Minibinder substitutions against a Saprospiraceae single-stranded DNA-binding protein

Target, a single-stranded DNA-binding protein from a Saprospiraceae bacterium (possibly one domain of it): MVSFKNKVQLIGYIGQEVQLRKLNNGTSVATISLATNNSYKKANGEVVKTTDWHTLIAWGRTAELFHELTGKGKQVAICGQLRYNTYNDKNGKPQRTTQIFVQEFLVLSPADKHSSK

Starting binder, 64 residues: GSSDEYSAVLRFRNGRLVSVEASGLDSGSFRVRSNLEDYSERKRRRILAFFRRHYPNAEVEYDD

Computed backbone of the complex, before any changes:
């Protein structure tokens, strides 16, 4: 379990195919794009829908399971930690990215998805 | 003790794999659960083969 010092919980949909690779030491790493959707109503009655995109990174067994058990369009609940990385772009300018290191996940099922098979 | 190691569970109903779980310590704690009832039979077989290869000590439960 992640601690209160750094804890992120999200429920969302996998946005594209999970990318799985192996490092030189054999450790698996997965990169996942997760969408969280929100909507609210303005004072004038207009409904506004927004989507936030999150980059998830998973390591080891979690990475392998994420790749094997999920795919584009699947809804998941995740717990993890917020991490920031810096890199230099092609012009040598520093850039920062935000990632979530996944520790736990649950693949969610629709409540009524057992009709006639 | 030894009960802190990996655990994995494969659940079958009527001969079909319907859920998988895995948890334990690797590079930290992990916990995963997936219901597979919405998956195609081809996908279920692939997931079963994956668990048999990587989690050979998984417990098998029957939900019949």
């Amino acid at each position: 379990m992640v601690s209160f010092k750094n804890k992120v919980q999200l429920i969302g949909y996998i946005g594209q195919e999970v990318q799985l690779r192996k490092l030189n030491n054999g450790t698996s790493v997965a990169t996942i794009s997760l969408a969280t959707n929100n909507s609210y109503k303005k004072a004038n009655g207009e409904v506004v829908k927004t989507t936030d995109w999150h980059t998830l990174i998973a390591w080891g067994r979690t990475a392998e399971l994420f790749h094997e058990l999920t795919g584009k369009g699947k809804q998941v609940a995740i717990c993890g930690q917020l991490r920031y990385n810096t890199y230099n772009d092609k012009n040598g300018k520093p850039q920062r990215t935000t990632q979530i290191f996944v520790q736990e996940f649950l693949v969610l099922s629709p409540a009524d998805k057992h009709s006639s098979k | 003790g030894s009960s802190d190691e990996y655990s994995a569970v494969l659940r079958f109903r009527n001969g079909r794999l319907v859920s998988v779980e895995a948890s334990g310590l690797d590079s930290g704690s992990f916990r995963v659960r997936s219901n597979l009832e919405d998956y195609s039979e081809r996908k279920r077989r692939r997931i079963l083969a994956f668990f048999r290869r990587h989690y050979p000590n998984a417990e098998v439960e029957y939900d019949d």

The site combines a helical face of the target (R61, E64, L65, E68, L69) with a target strand running from Q103 to V107. The binder's third strand pairs with that strand through backbone hydrogen bonds, while its helix lies against the helical face. All structures and binding outcomes here come from computation, and none from experiment.

Each mutant is built on the baseline, the best design up to that point, and compared with it. Target residues are labelled as such, and all others belong to the binder.

1. H54N with V60E is predicted to stabilize the complex. H54, in the helix, only grazes target R61, whereas N54 makes a hydrogen bond to it involving the backbone. Position 60, in the fourth strand, has no lasting contact with the target as either valine or glutamate. The new bond is a plausible source of the gain, but neither substitution is tested alone. Both enter the baseline.

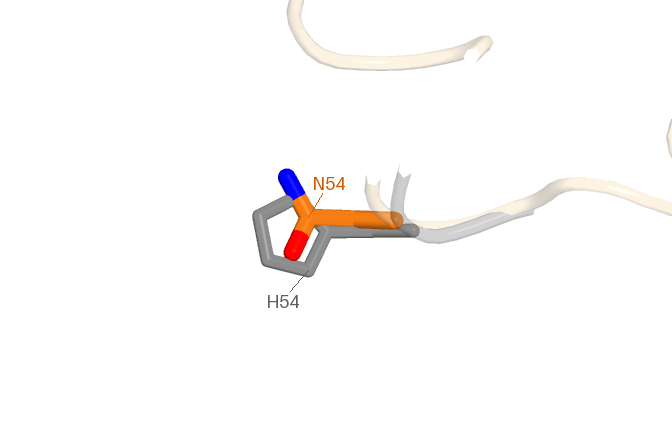
Close-up of H54N, with no target residue near enough to draw; in the close-ups, old side chains are gray, new ones orange and target residues blue. In every panel, a dashed line is a polar contact in that particular model; the description keeps to bonds found in a majority of the models.

2. V32E is predicted to destabilize the complex severely. V32 points from the pairing strand toward target L65 and F105, and with glutamate there the binder cannot be placed with confidence. Burying a longer, charged side chain between nonpolar ones is probably too costly. The baseline keeps its valine.

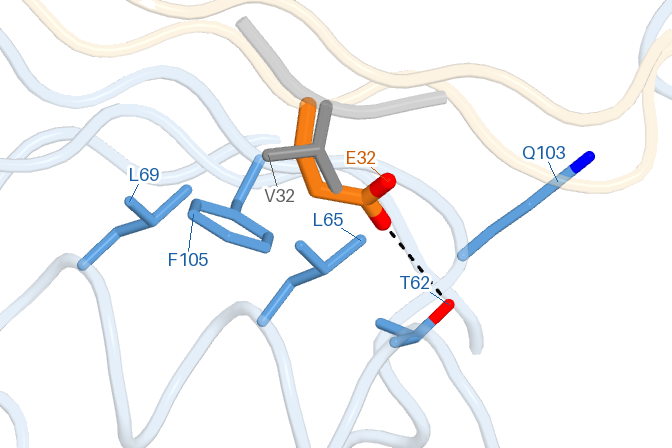
V32E with target T62, L65, L69, Q103 and F105.

3. With S29H, the modelled interaction stays about the same. S29, in the third strand, hydrogen bonds to target Q103 and the backbone of target M1, while histidine rests against target E104 instead. Either the exchange is even or these contacts matter little. The substitution is not kept.

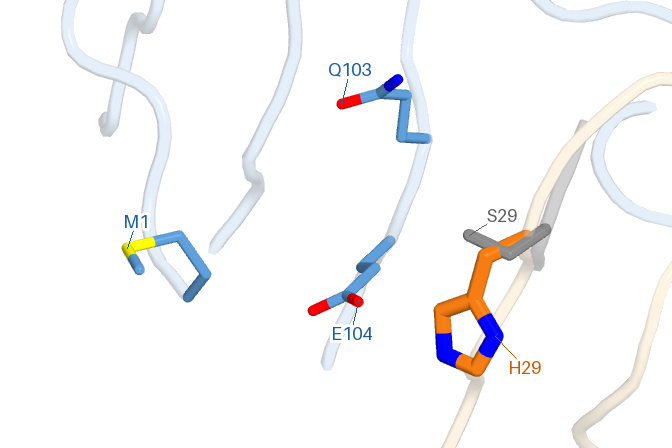
S29H with target M1, Q103 and E104.

4. R46Q and F50D together make the modelled interaction much weaker. In the baseline helix, R46 forms a salt bridge with target E68, and F50 lies against target E64 and E68. The mutant has no reliable bound position. It removes a positive charge and adds a negative one beside the glutamates, so repulsion is plausible, though the effects cannot be separated. Neither is retained.

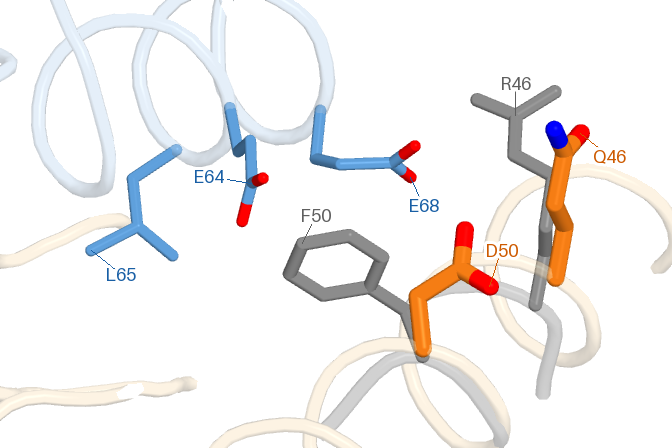
F50D and R46Q with target E64, L65 and E68.

5. D38I is predicted to destabilize the complex. The loop residue D38 forms a salt bridge with target K74 and touches target P110. Isoleucine contacts target S109 and P110 but cannot pair with the lysine. A branched, nonpolar side chain seems a poor substitute at this polar spot, and D38 stays.

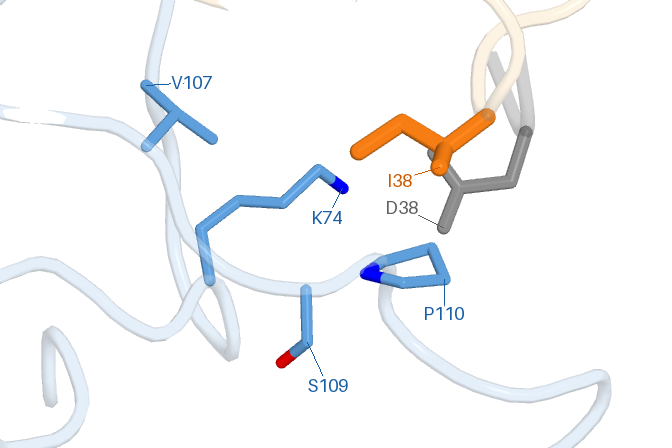
D38I with target K74, V107, S109 and P110.

6. Combining F30V with R46P gives a far weaker modelled interaction. F30, in the third strand, covers target R61 and L65, and R46 pairs with target E68; the mutant yields no trustworthy arrangement. Valine has much less reach than a ring, while proline removes the charge and tends to disrupt helices. Either could be responsible, and both are dropped.

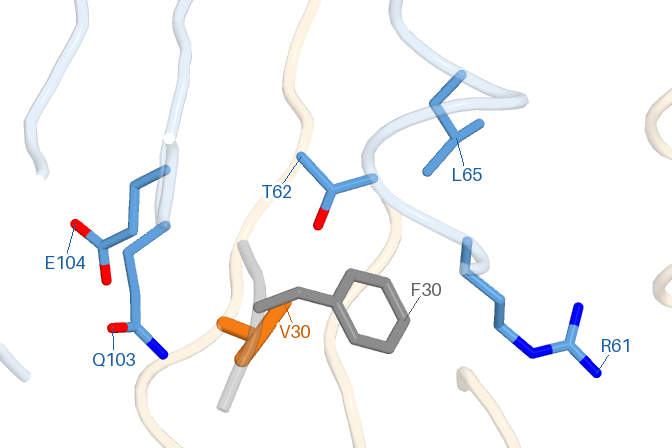
F30V, with the mutant laid onto the earlier design's pose, and target R61, T62, L65, Q103 and E104.

7. For D38E with F50K, the prediction is a strongly destabilized complex. No dependable model remains of the contacts D38 made with target K74 and P110, or those F50 made with target E64 and E68. Glutamate preserves the loop's charge, and lysine might seem suited to an acidic patch, so charge matching is apparently not enough. Losing the ring is a possible cause, but the pair does not isolate it. The baseline stands.

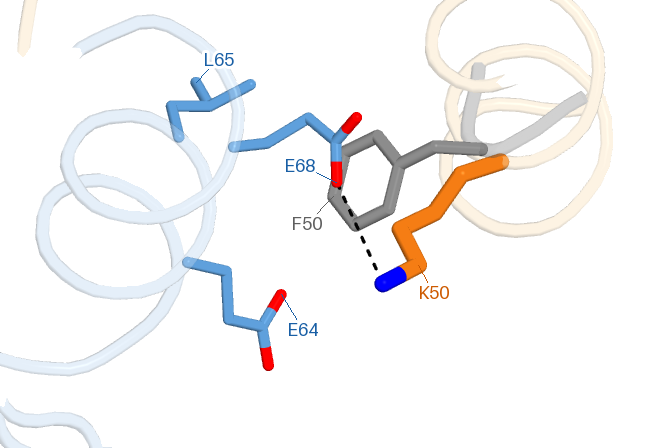
F50K with target E64, L65 and E68.

8. The modelled interaction gets much weaker with V32F. Phenylalanine is nonpolar, like the valine that meets target L65 and F105, yet the binder's placement becomes uncertain. Taken with V32E, this suggests that the space beside the paired strands cannot hold a large side chain of either kind. The mutant is discarded.

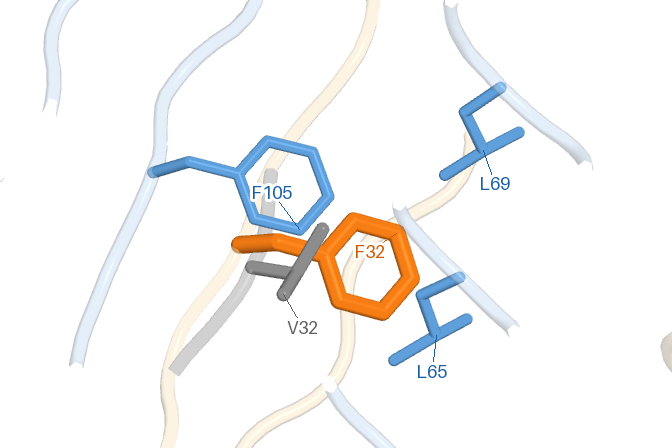
V32F with target L65, L69 and F105.

9. F50L is predicted to destabilize the complex sharply. Replacing only the ring that lies on target E64 and E68 is enough to leave the binder without a convincing position. Leucine is hydrophobic and comfortable in a helix, so the missing feature is probably a broad, flat face that covers the nonpolar stems of the glutamates. F50 remains.

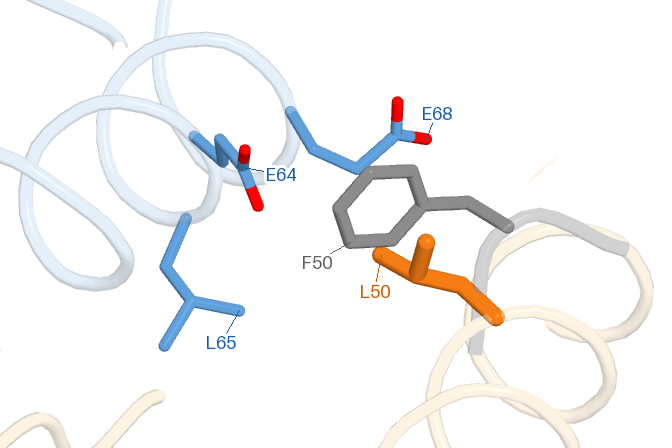
F50L with target E64, L65 and E68.

10. D26G leaves the predicted stability essentially unchanged. D26, in a loop, touches target G60 and R61 and hydrogen bonds to the backbone of the latter. Glycine keeps no regular contact with the target, so these interactions appear dispensable: a visible hydrogen bond need not contribute much. The baseline retains D26.

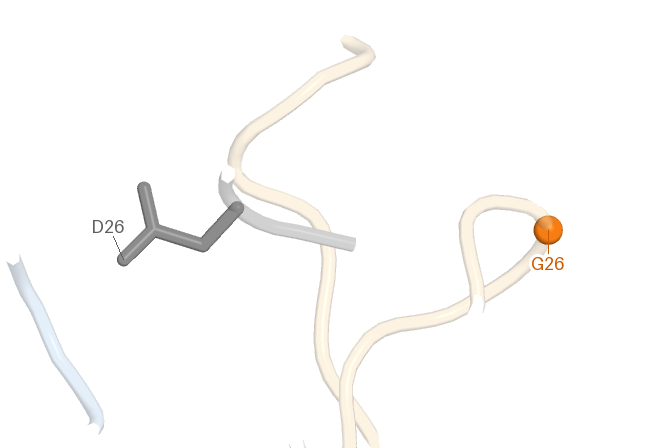
D26G, with the old binder laid onto the new pose and no target residue near enough to draw.

11. With F30H, the modelled interaction gets weaker. Phenylalanine lies across target R61 and L65, whereas histidine contacts target Q103 instead. The smaller, more polar ring is likely a worse partner for the leucine and the hydrocarbon part of the arginine. It is not carried forward.

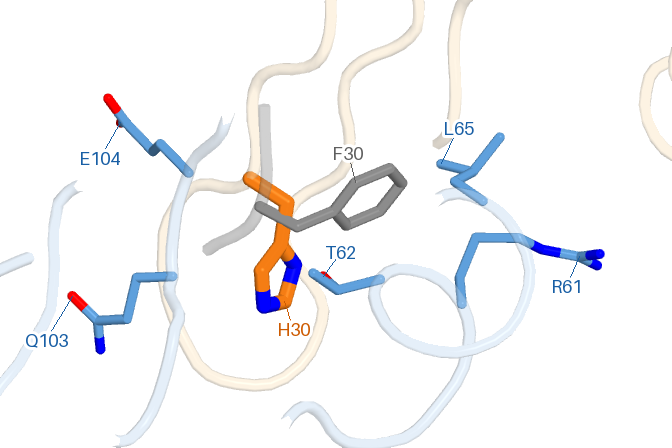
F30H with target R61, T62, L65, Q103 and E104.

12. V32A is predicted to stabilize the complex. Alanine still reaches target L65 and F105, and relative to the baseline, A22 gains contact with target L65 and S34 with target L69. Trimming the side chain may let the binder's sheet settle closer to the target helix, which also fits the large losses with glutamate and phenylalanine. A32 joins the baseline.

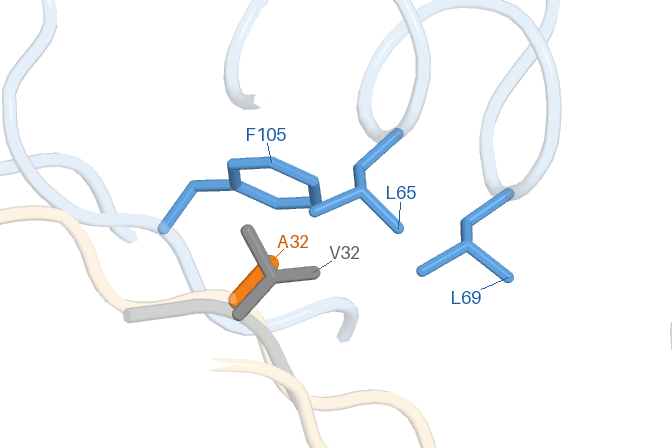
V32A with target L65, L69 and F105.

13. S34A makes the modelled interaction stronger. Both serine and alanine sit against target L69 and V107, further along the pairing strand. The partners are unchanged, so the likely explanation is chemical: a hydroxyl is costly to bury among nonpolar side chains, while a methyl group suits them. This mutant becomes the baseline.

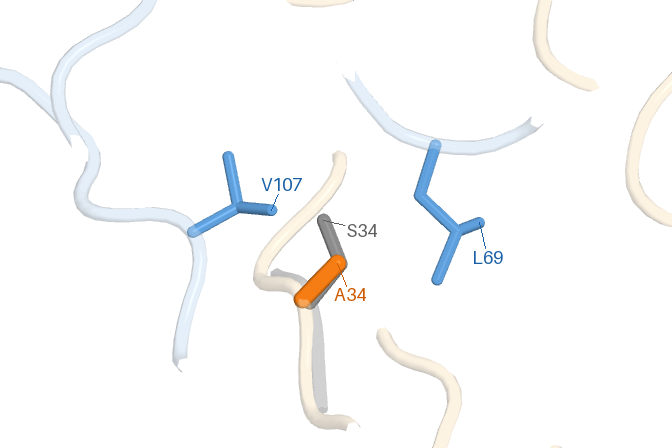
S34A with target L69 and V107.

14. Under F50Q, the modelled interaction gets far weaker. Glutamine keeps the contact with target E68 but loses the one with target E64, and the loop residue Y55 loses its hydrogen bond to target R61. As with leucine, a narrower side chain seems unable to replace the ring, which may also help position neighbouring residues. F50 is kept.

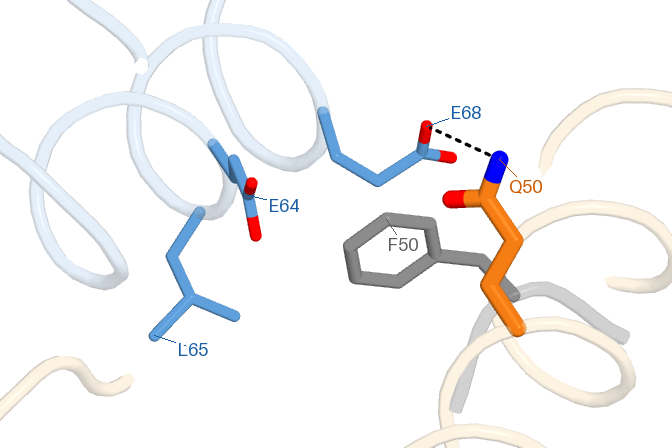
F50Q with target E64, L65 and E68.

15. F30W is predicted to leave the complex about as stable as before. Tryptophan covers target R61 and L65 as phenylalanine does. Nearby, S29 gains backbone-involving hydrogen bonds with target M1 and Q103, while D26 loses its hydrogen bond and packing with target R61. The position evidently has room for a larger ring, but without net benefit, so the baseline is unchanged.

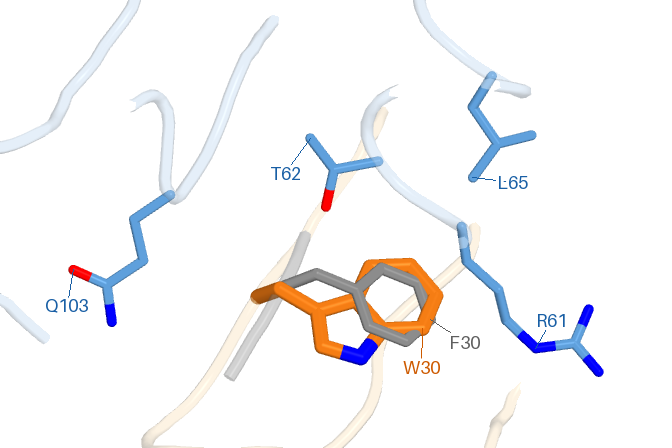
F30W with target R61, T62, L65 and Q103.

16. F30Y has little effect on the modelled interaction. Tyrosine also stays on target R61 and L65. D4 gains a salt bridge to target R61, while Y55 loses its hydrogen bond to it. Comparison with histidine suggests that a large aromatic surface matters here more than which ring supplies it. The baseline keeps F30.

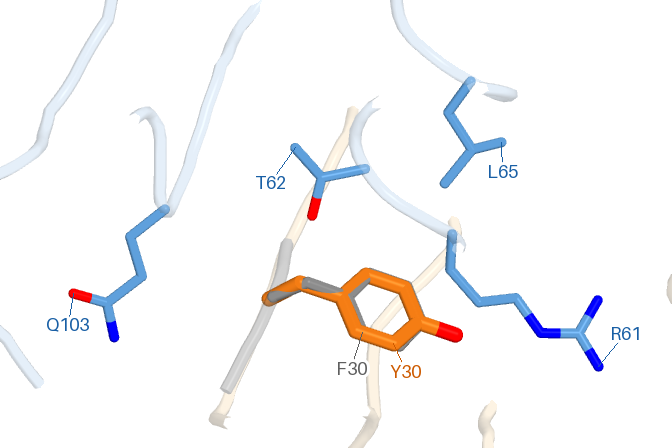
F30Y with target R61, T62, L65 and Q103.

17. S27L neither stabilizes nor destabilizes the predicted complex appreciably. The loop serine has no persistent partner on the target, whereas leucine reaches target W59. The added nonpolar contact may be too peripheral to count, though the contacts alone do not settle this. It is not adopted.

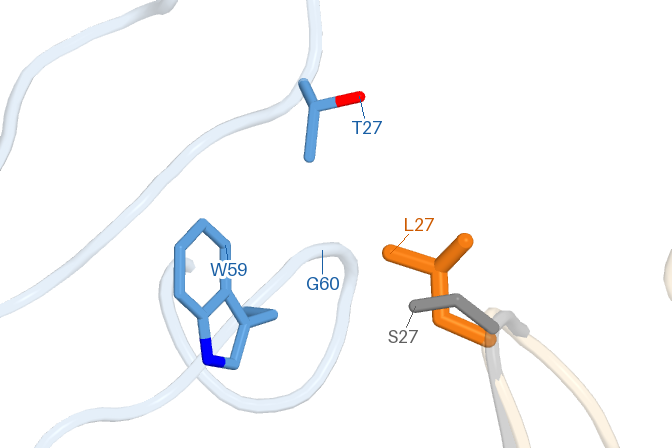
S27L with target T27, W59 and G60.

18. With D38N, the modelled interaction holds roughly steady. In the present baseline, D38 only brushes target K74, S109 and P110. Asparagine keeps a faint contact with target P110, and N35 loses its contact with target S109. The charge seems unnecessary here, so the earlier loss with isoleucine may reflect shape or polarity, although the baselines differ. D38 stays.

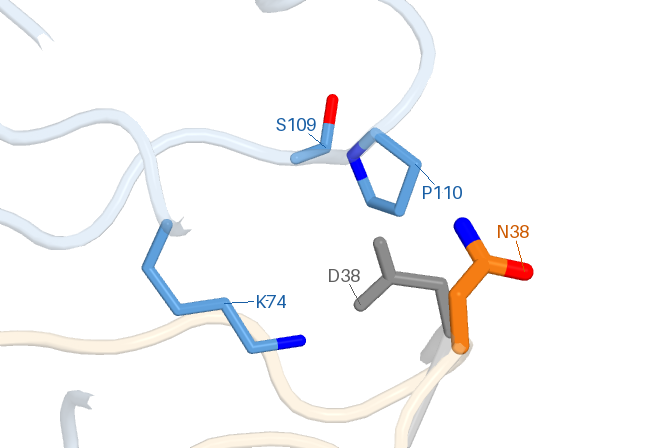
D38N with target K74, S109 and P110.

19. A22V with A32N is predicted to destabilize the complex heavily. A22, in the second strand, touches target L65, and A32 meets target L65 and F105; with both enlarged, no credible bound arrangement emerges. A polar amide conflicts with the apparent preference for a small, nonpolar residue at 32, and valine may add crowding, but their shares are unknown. Neither is kept.

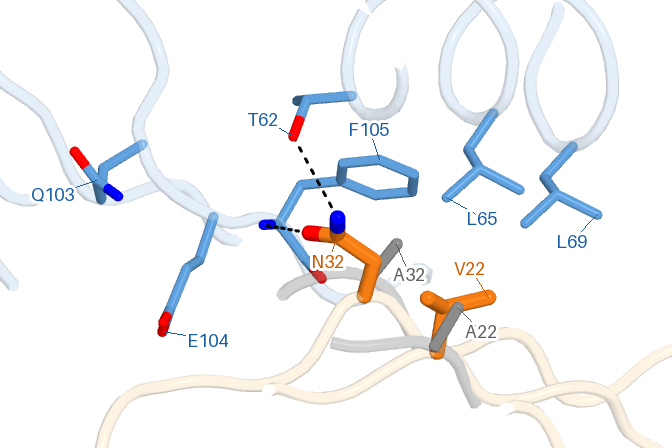
A32N and A22V with target T62, L65, L69, Q103, E104 and F105.

The best design is mutant 13, which carries V32A, S34A, H54N and V60E. Its modelled interaction is much stronger than that of the starting binder, and its interface is predicted with confidence.

Final sequence: GSSDEYSAVLRFRNGRLVSVEASGLDSGSFRARANLEDYSERKRRRILAFFRRNYPNAEEEYDD

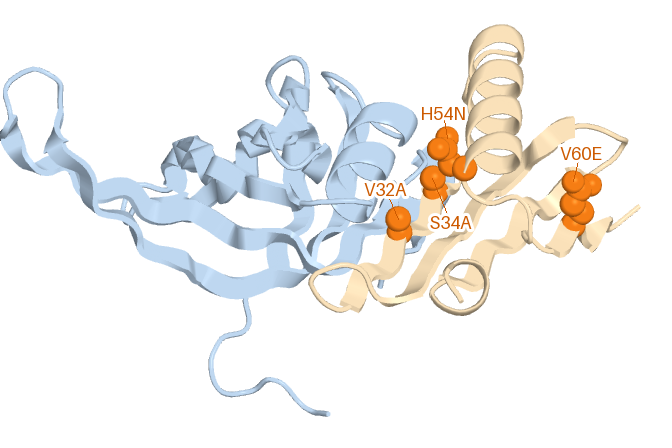
The whole final complex, with the target in pale blue, the binder in pale orange and side chains that differ from the start as orange spheres.

The predictions favor a binder that pairs its backbone, at R31 and R33, with target Q103, F105 and V107, and fits closely over the nonpolar patch of target L65, L69, F105 and V107. Positions 32 and 34 face that patch and do best as alanine. V20, A22, I47 and F51 complete the packing around the target leucines.

Aromatic residues flank this core. Position 50 favors phenylalanine against target E64 and E68, while position 30 accepts phenylalanine, tyrosine or tryptophan over target R61 and L65. N54 and Y55 hydrogen bond to target R61, although the benefit of N54 is seen only together with E60. Positions 26, 27 and 29 tolerate the substitutions tried without gaining from them, and position 38 accepts aspartate or asparagine.

The predictions argue against bulk or charge at 32, a buried hydroxyl at 34, histidine at 30, isoleucine at 38 and, at 50, giving up the ring for any of the side chains tried.